The target was the Thoeris protein ThsB TIR-like domain-containing protein from Phocaeicola, possibly a single domain of it, and the binder was a nanobody.

Target sequence: MAKKKVYVCFDYDRDKHYKYLMEAWNANPNFEFLFNDKSPREIQSYNISVIKSCLTKKIKEANYTVVLAGKDANKLHKDAEKIGYKNWQNFEVAQSVENGNKLIVVNLPDSTDAPDECYGHGAIWAGKYSQENIIKGLDEAAKK

Starting nanobody: EVQLVESGGGLVQAGGSLRLSCVASGIILGNNELAWYRQPPGNERDWVATIYRSLTLYADSVKGRFTVSRDNAKNTLYLQMNSLEPEDTATYYCWDGLHWIWGQGTLVTVSS

Computed backbone of the complex, before any changes:
């Protein structure tokens, strides 16, 4: 009865309310949604390497990454040079790809953009944000 | 025909209150994920508040001042806006996440 583990990737500064909505969905028997224990803001940017390690830990527990693509998906973070990517969401997508996680991308209501790192890696573009589309995208990814 | 129609916008002085309504036709709002967004003049659309079943969530900029609610008997989503500030000036849109339907918006102007 082990659920498949799914890391949920979003812009914490703008889109963190989706964490609470997805937690409230809680009735999915096949998938367990994982969120990092601490956001980059909660870690506070004392040390970029520590932040990277914290974000990466939960990604490595999963085989799937659901990307919630909002309007700040490619907004340049003040620490982008130290992060090595435009922002933390792009870092998380890149780490998901490196870990071999299957990507499912949905667009949030206010955007048609997506993190640049989602492209070129065989992502399932599941359309508009909804519980139905996310579950369908995960089911499709699981067949691969 | 399926649509969401917002109403209740208008001109109000800072510190005032308004209640926005979003009436659905052709669909049942029920316990759907429902939200309010706003688009300030010359700016991008921003999330304001969401209701899903009994869960309510608010943008930090409106928390404590705005209340989202629904009345399923009237098939209507509400946004009660208190302590309005000029920065709340925007066109307000309702959104049904189950059906992915937007309203056409209602303008709120808050004068100083």
């Amino acid at each position: 009865m082990a659920k498949k583990k799914v890391y949920v990737c979003f812009d914490y500064d703008r889109d963190k309310h989706y964490k609470y909505l997805m937690e409230a969905w809680n009735a999915n028997p096949n998938f367990e949604f994982l969120f990092n224990d601490k956001s980059p803001r909660e870690i506070q940017s004392y040390n970029i390497s520590v932040i990277k390690s914290c974000l990466t830990k939960k990604i490595k527990e999963a085989n799937y990454t659901v990307v919630l693509a909002g309007k700040d998906a490619n907004k340049l973070h003040k620490d982008a040079e130290k992060i090595g990517y435009k922002n933390w969401q792009n870092f998380e997508v890149a780490q998901s790809v490196e870990n071999g996680n299957k990507l499912i991308v949905v667009n949030l209501p206010d955007s048609t953009d997506a993190p640049d790192e989602c492209y070129g890696h065989g992502a399932i573009w599941a359309g508009k944000y909804s519980q139905e589309n996310i579950i369908k995208g995960l089911d499709e990814a699981a067949k691969k | 025909e399926v649509q969401l129609v917002e109403s209740g916008g208008g001109l109000v002085q800072a510190g005032g209150s308004l209640r926005l309504s979003c009436v659905a036709s052709g669909i049942i709002l029920g316990n759907n994920e429902l939200a309010w967004y706003r688009q300030p003049p010359g700016n991008e659309r921003d999330w304001v508040a969401t209701i899903y079943r009994s869960l309510t969530l608010y943008a930090d900029s409106v928390k404590g001042r705005f209340t989202v609610s629904r009345d399923n008997a009237k098939n209507t989503l509400y946004l009660q806006m208190n302590s309005l500030e000029p920065e709340d000036t925007a066109t307000y849109y309702c959104w049904d996440g189950l059906h992915w339907i937007w309203g056409q918006g209602t303008l709120v102007t808050v004068s100083s």

Residues were numbered sequentially along each chain, without an antibody numbering scheme. All structures were computed rather than measured, so every effect on binding is a prediction.

The site combined a helical face of the target (His17, Tyr20, Leu21, Ala24), the adjoining Trp25, and loops carrying Pro109 and Tyr129. The nanobody's CDR2 covered the helical face, Glu33 of CDR1 reached Leu21 and Tyr129, and Trp95 and Trp100 of CDR3 lay against the loops. Acidic framework residues paired with the target's Arg14 and Lys71. Each candidate was made from the incumbent, the best design so far, and compared with it. Edits always refer to the nanobody.

## Candidate 1

Leu57Arg replaced a CDR2 leucine that rested against the target's His17, Tyr20 and Leu21. The candidate was a far poorer predicted binder and was dropped. It could not be placed reliably on the target, perhaps because a long, charged side chain suited this largely nonpolar patch badly.

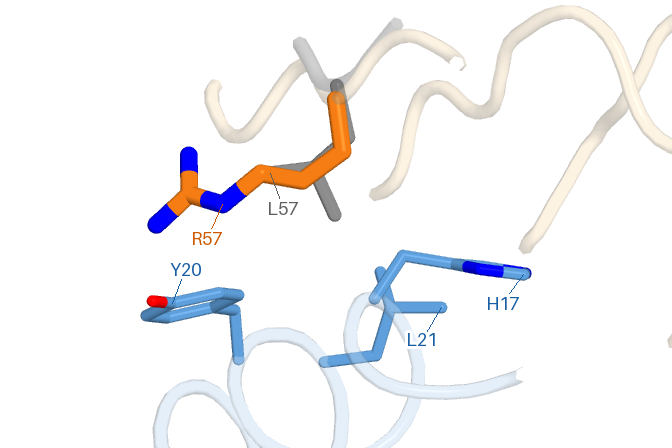
Leu57Arg beside target His17, Tyr20 and Leu21, with the old side chain gray, the new one orange and target residues blue. Dashes in these pictures mark polar contacts in a single prediction; the text follows the consensus of the predictions, so the two can differ.

## Candidate 2

Glu33Leu changed the CDR1 glutamate that touched target Leu21 and Tyr129 and hydrogen-bonded to the latter. The modelled interface deteriorated sharply, and Glu33 stayed. No dependable binding mode emerged. Leucine offers nonpolar surface but no side-chain hydrogen bond, which may have been the critical loss.

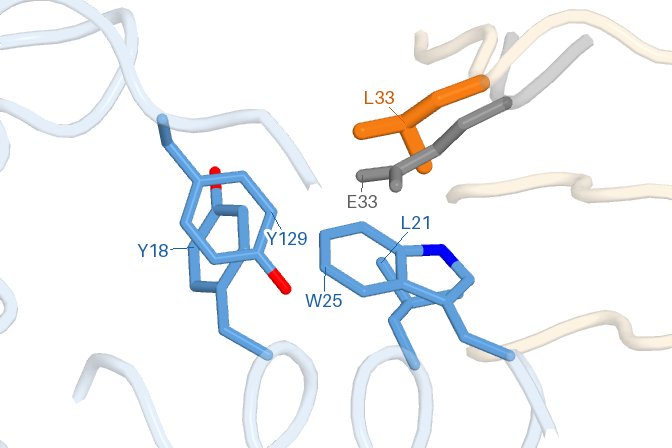
Glu33Leu among target Tyr18, Leu21, Trp25 and Tyr129.

## Candidate 3

Leu57Phe put an aromatic ring where leucine met target His17, Tyr20 and Leu21. This was a poorer predicted binder, so the starting design stood. Phenylalanine reached the same residues, but the nanobody's Leu55 lost contact with Leu21, suggesting that the larger ring disturbed its neighbour.

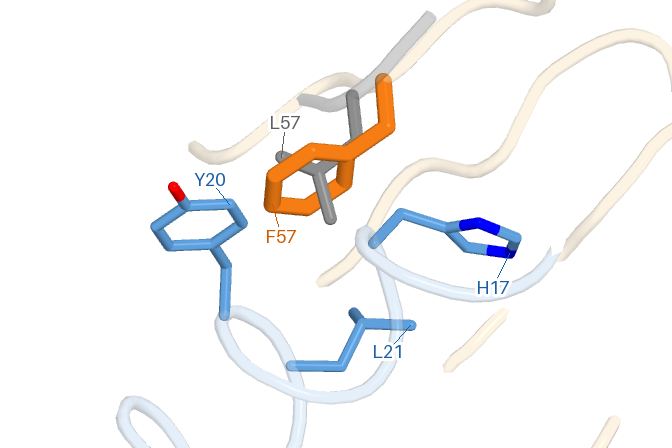
Leu57Phe with target His17, Tyr20 and Leu21.

## Candidate 4

Glu33Tyr + Leu55Phe altered the hydrogen-bond partner of target Tyr129 and a CDR2 leucine, both touching target Leu21. The result was a much poorer predicted binder and was discarded. Its position on the target was uncertain. Added bulk may have crowded Leu21, though neither edit could be blamed alone.

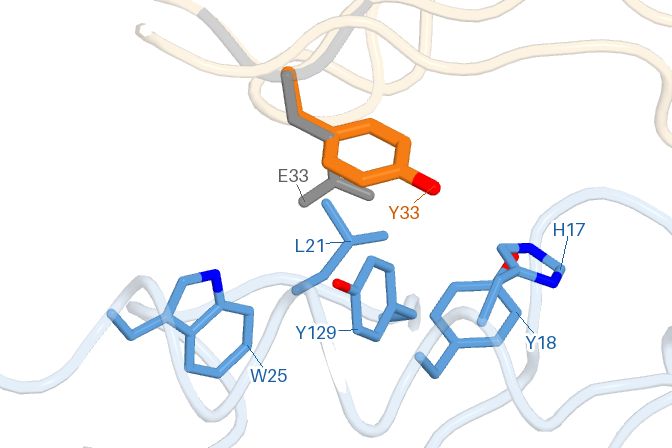
Glu33Tyr, with the variant laid onto the earlier design's pose, near target His17, Tyr18, Leu21, Trp25 and Tyr129.

## Candidate 5

Tyr52Phe removed the hydroxyl from a CDR2 ring lying against target Leu21, Ala24 and Trp25. The modelled interface improved, and this candidate became the incumbent. Phenylalanine kept the same contacts. The hydroxyl had shown no hydrogen bond to the target, so removing it probably spared the cost of shielding a polar group from water.

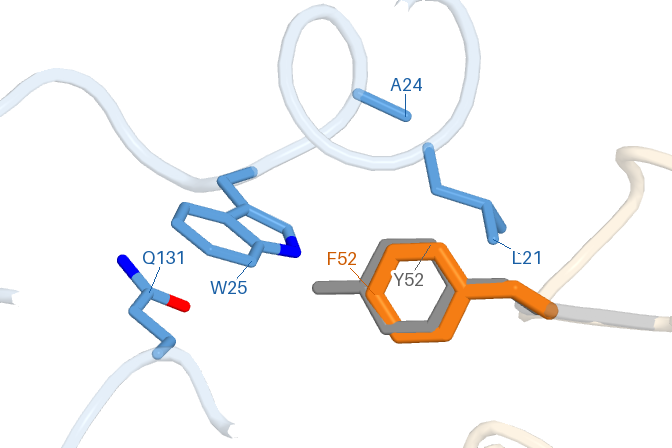
Tyr52Phe with target Leu21, Ala24, Trp25 and Gln131.

## Candidate 6

Leu55Met exchanged a branched CDR2 side chain, which in the incumbent touched target Tyr20 and Leu21, for a longer one. It gave a poorer predicted binder, and Leu55 was retained. Methionine kept those contacts and added Ala24, so the contacts did not explain the decline. Its greater flexibility may have carried a cost.

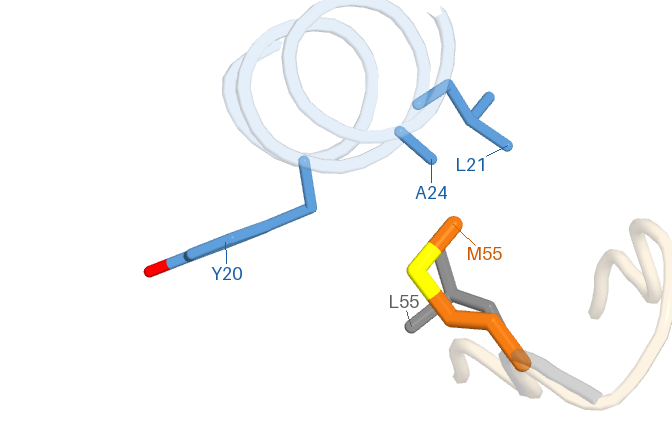
Leu55Met beside target Tyr20, Leu21 and Ala24.

## Candidate 7

Phe52Asp + Trp100Leu replaced the CDR2 ring on target Leu21, Ala24 and Trp25 and the CDR3 ring on Leu108, Pro109, Lys128 and Tyr129. The modelled interface deteriorated severely, and both rings stayed. No credible arrangement of the complex was found. A charge on a nonpolar patch, the loss of tryptophan's broad surface, or both could have been responsible.

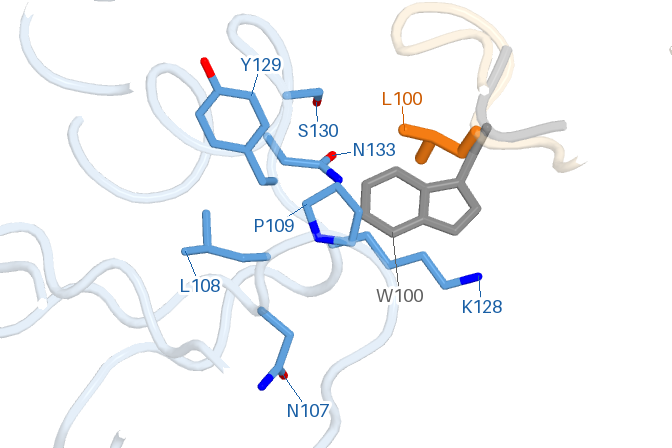
Trp100Leu with nearby target residues, including Leu108, Pro109, Lys128 and Tyr129.

## Candidate 8

Phe52Ala cut the ring contacting target Leu21, Ala24 and Trp25 down to a methyl group. The candidate was set aside as a poorer predicted binder. The nanobody adopted a different pose, with Ala52 against target Tyr119, which suggested that the ring had helped hold the original orientation.

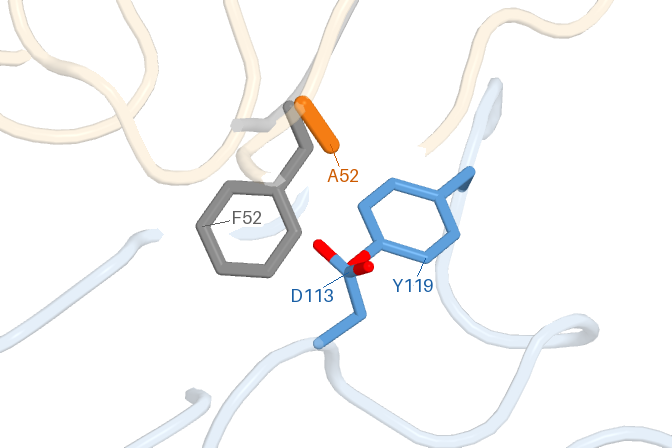
Phe52Ala, with the old binder laid onto the new pose, near target Asp113 and Tyr119.

## Candidate 9

Thr50Gly removed a small CDR2 side chain that touched target Leu21. A far poorer predicted binder resulted, and the incumbent held. The model offered no trustworthy placement. Glycine may have left a gap beside Leu21 or loosened the backbone at the base of CDR2.

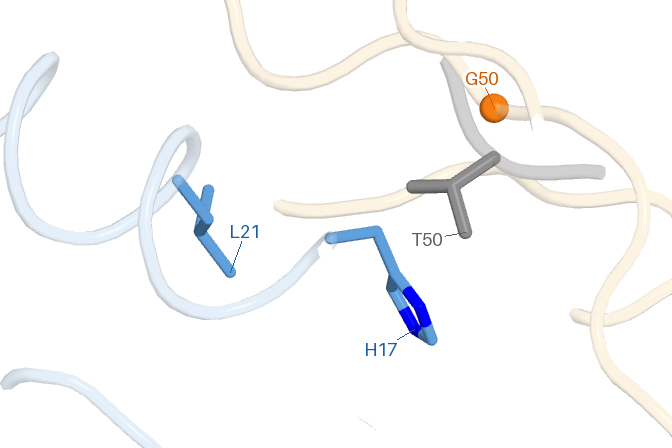
Thr50Gly near target His17 and Leu21.

## Candidate 10

Gly97Gln added a side chain at a CDR3 position with no consistent target contact. The modelled interface improved greatly, and the edit joined Tyr52Phe in the incumbent. Glutamine lay against target Tyr129 and Ser130 and hydrogen-bonded to the Tyr129 backbone. This new attachment apparently outweighed the loss of a hydrogen bond between framework Tyr37 and target Tyr18.

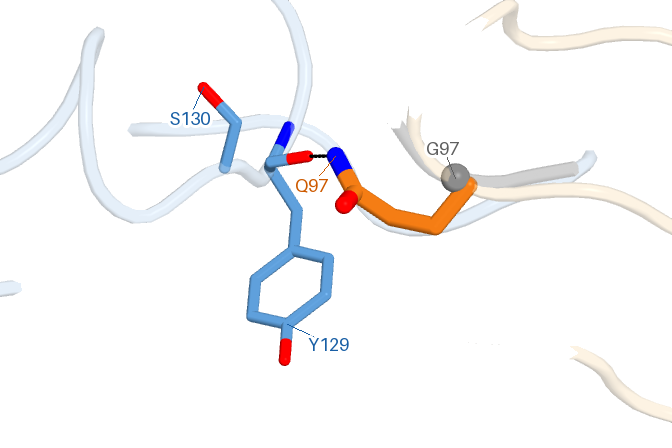
Gly97Gln with target Tyr129 and Ser130.

## Candidate 11

Leu34Asn + Leu98Val changed leucines in CDR1 and CDR3, neither in regular contact with the target. The candidate was a better predicted binder, and both edits were carried forward. The new residues also made no lasting contact, leaving the gain unexplained. An effect on the neighbouring Glu33 or Gln97 was possible, but the edits were not tested separately.

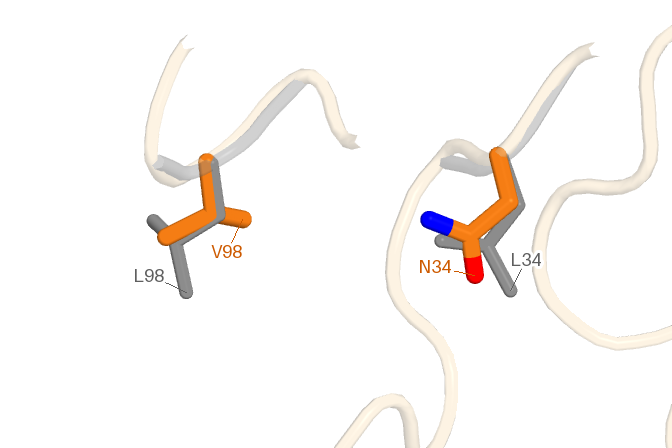
Leu34Asn + Leu98Val, with no target residue close enough to be drawn.

## Candidate 12

Gln97Ser shortened the CDR3 residue that touched target Ser130 and hydrogen-bonded to the Tyr129 backbone. The modelled interface deteriorated markedly, so Gln97 remained. Serine made no stable contact and was probably too short. In the framework, Glu44 gained contact with target Lys71, but the incumbent's Arg45 salt bridge and Trp102 contact with target Asp110 disappeared.

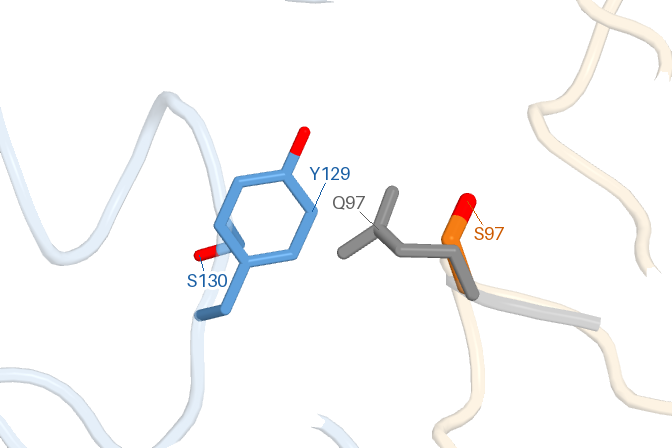
Gln97Ser with target Tyr129 and Ser130.

## Candidate 13

Arg53Gly removed a CDR2 arginine that, in the incumbent, hydrogen-bonded to target Asn26 and the backbone of Ala24. This much poorer predicted binder was not kept. Glycine made no persistent contact, suggesting that arginine's long reach and hydrogen-bond donors had secured this edge of the site.

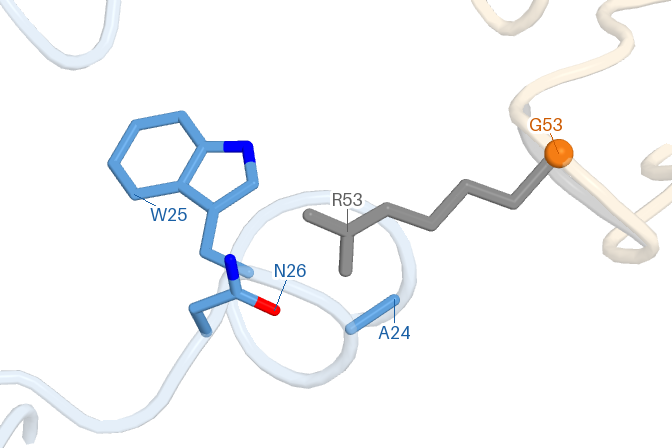
Arg53Gly beside target Ala24, Trp25 and Asn26.

## Candidate 14

Leu55Val + Leu57Ala shrank two CDR2 leucines, the first touching target Leu21 and the second His17, Tyr20 and Leu21. The modelled interface deteriorated substantially, and both leucines stayed. Val55 met Ala24 instead, Ala57 only grazed His17, and the nanobody's Glu33 and Phe52 also lost Leu21. Together the smaller side chains seemed to unravel the cluster around that target residue.

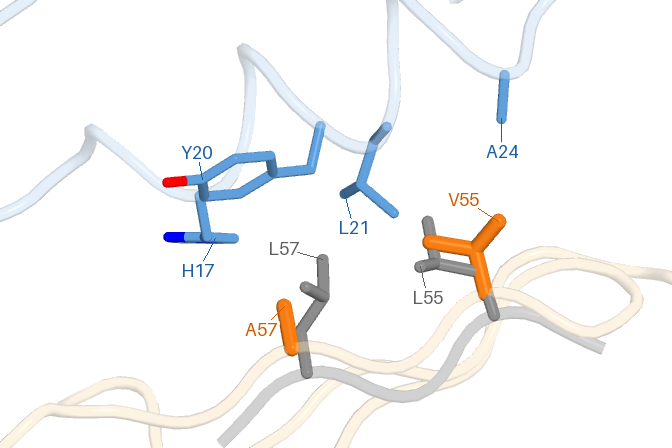
Leu55Val + Leu57Ala with target His17, Tyr20, Leu21 and Ala24.

## Candidate 15

Leu57Gly deleted the side chain covering target His17, Tyr20 and Leu21. The incumbent stood, as this was a far poorer predicted binder. The complex could not be modelled with confidence, consistent with a need for nonpolar bulk here, although added backbone flexibility could also have contributed.

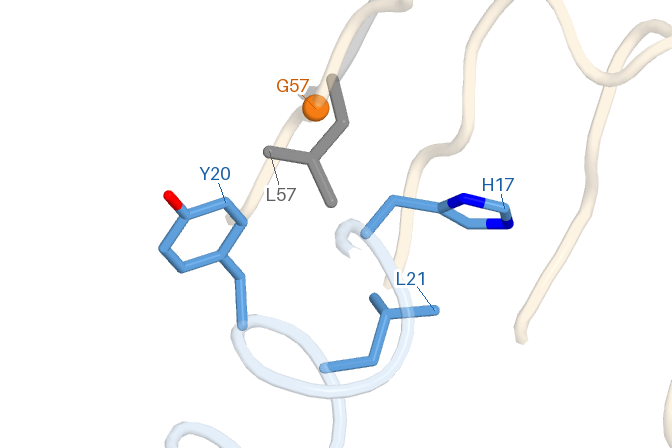
Leu57Gly with target His17, Tyr20 and Leu21.

## Candidate 16

Leu57Tyr placed a phenol ring where leucine contacted target His17, Tyr20 and Leu21. The modelled interface deteriorated considerably, and Leu57 was kept. Tyrosine retained those contacts but, as with phenylalanine, the nanobody's Leu55 lost Leu21. Framework Asp46 gained a salt bridge to target Lys71, while Arg45 and Trp102 lost target Asp110. The ring may have been too large to fit without shifting the nanobody.

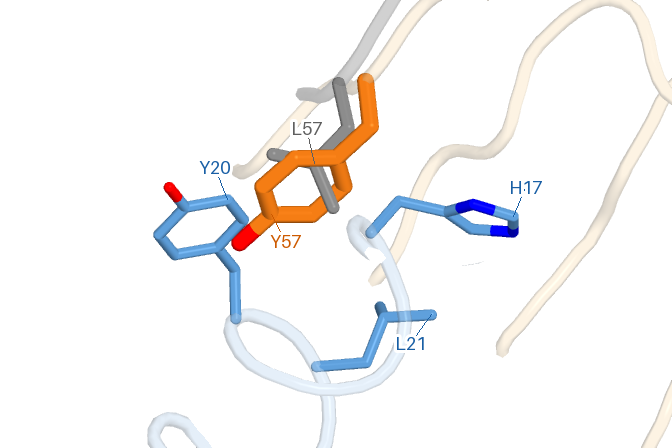
Leu57Tyr against target His17, Tyr20 and Leu21.

## Candidate 17

Arg53Tyr substituted an aromatic residue for the arginine bonded to target Asn26 and the Ala24 backbone. It proved a much poorer predicted binder and was discarded. Like glycine, tyrosine formed no sustained contact, so size alone did not appear to replace arginine's flexible reach and donor groups.

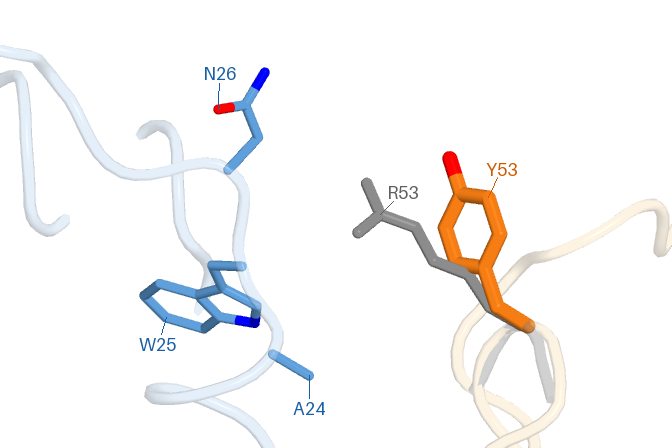
Arg53Tyr beside target Ala24, Trp25 and Asn26.

## Candidate 18

Glu33Ile made nonpolar the CDR1 residue that touched target Leu21 and hydrogen-bonded to Tyr129. The modelled interface deteriorated steeply, leaving the incumbent unchanged. Isoleucine kept Leu21 but lost Tyr129. Elsewhere, Leu55 lost contact with target Leu21, Gln97 no longer lay against Tyr129, and Trp102 lost Asp110. As with leucine, the missing carboxylate was a likely cause.

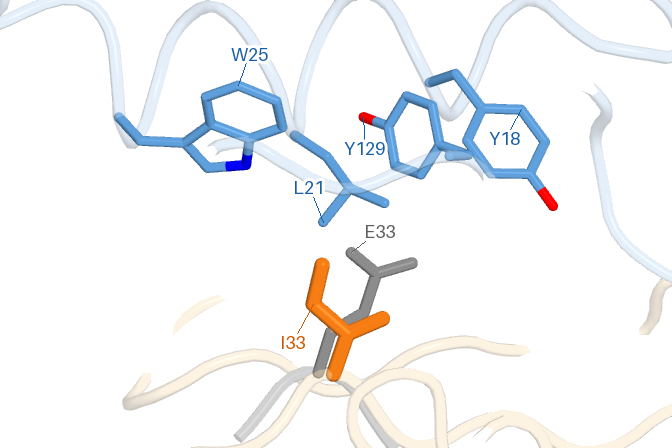
Glu33Ile among target Tyr18, Leu21, Trp25 and Tyr129.

## The resulting design

The best design was candidate 11, carrying Leu34Asn + Tyr52Phe + Gly97Gln + Leu98Val. It was a far better predicted binder than the starting nanobody, and its interface was modelled with confidence.

Final nanobody: EVQLVESGGGLVQAGGSLRLSCVASGIILGNNENAWYRQPPGNERDWVATIFRSLTLYADSVKGRFTVSRDNAKNTLYLQMNSLEPEDTATYYCWDQVHWIWGQGTLVTVSS

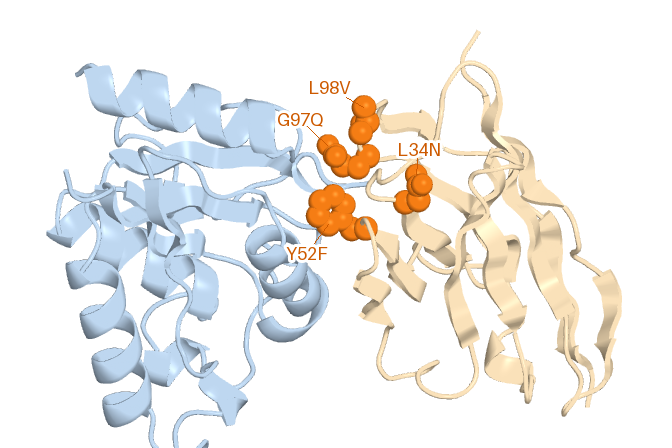
The whole final complex, with the target pale blue, the binder pale orange and side chains that differ from the start as orange spheres.

## What the target wanted

On the helical face, the predictions favored a closely fitted, mostly nonpolar cluster around target Leu21, built from the nanobody's Thr50, Phe52, Leu55 and Leu57. Position 52 did best with a ring lacking a hydroxyl. Leucine was preferred to methionine at 55, and at 57 to every aromatic, charged or tiny replacement tried.

Around that cluster, they favored polar side chains long enough to reach specific partners: Glu33 for target Tyr129, Gln97 for the Tyr129 backbone, and Arg53 for Asn26 and the Ala24 backbone. Trp95, Trp100 and Trp102 covered target Pro109, while Arg45 and Asp46 paired with target Asp110 and Arg14, although none of these nanobody residues was tested alone. Asn34 and Val98 were favored as a pair, for unclear reasons.

The changes to avoid, according to the predictions, were shrinking the side chains around target Leu21, putting a ring or positive charge at 57, making 33 nonpolar, and giving up the hydrogen bonds at 53 or 97.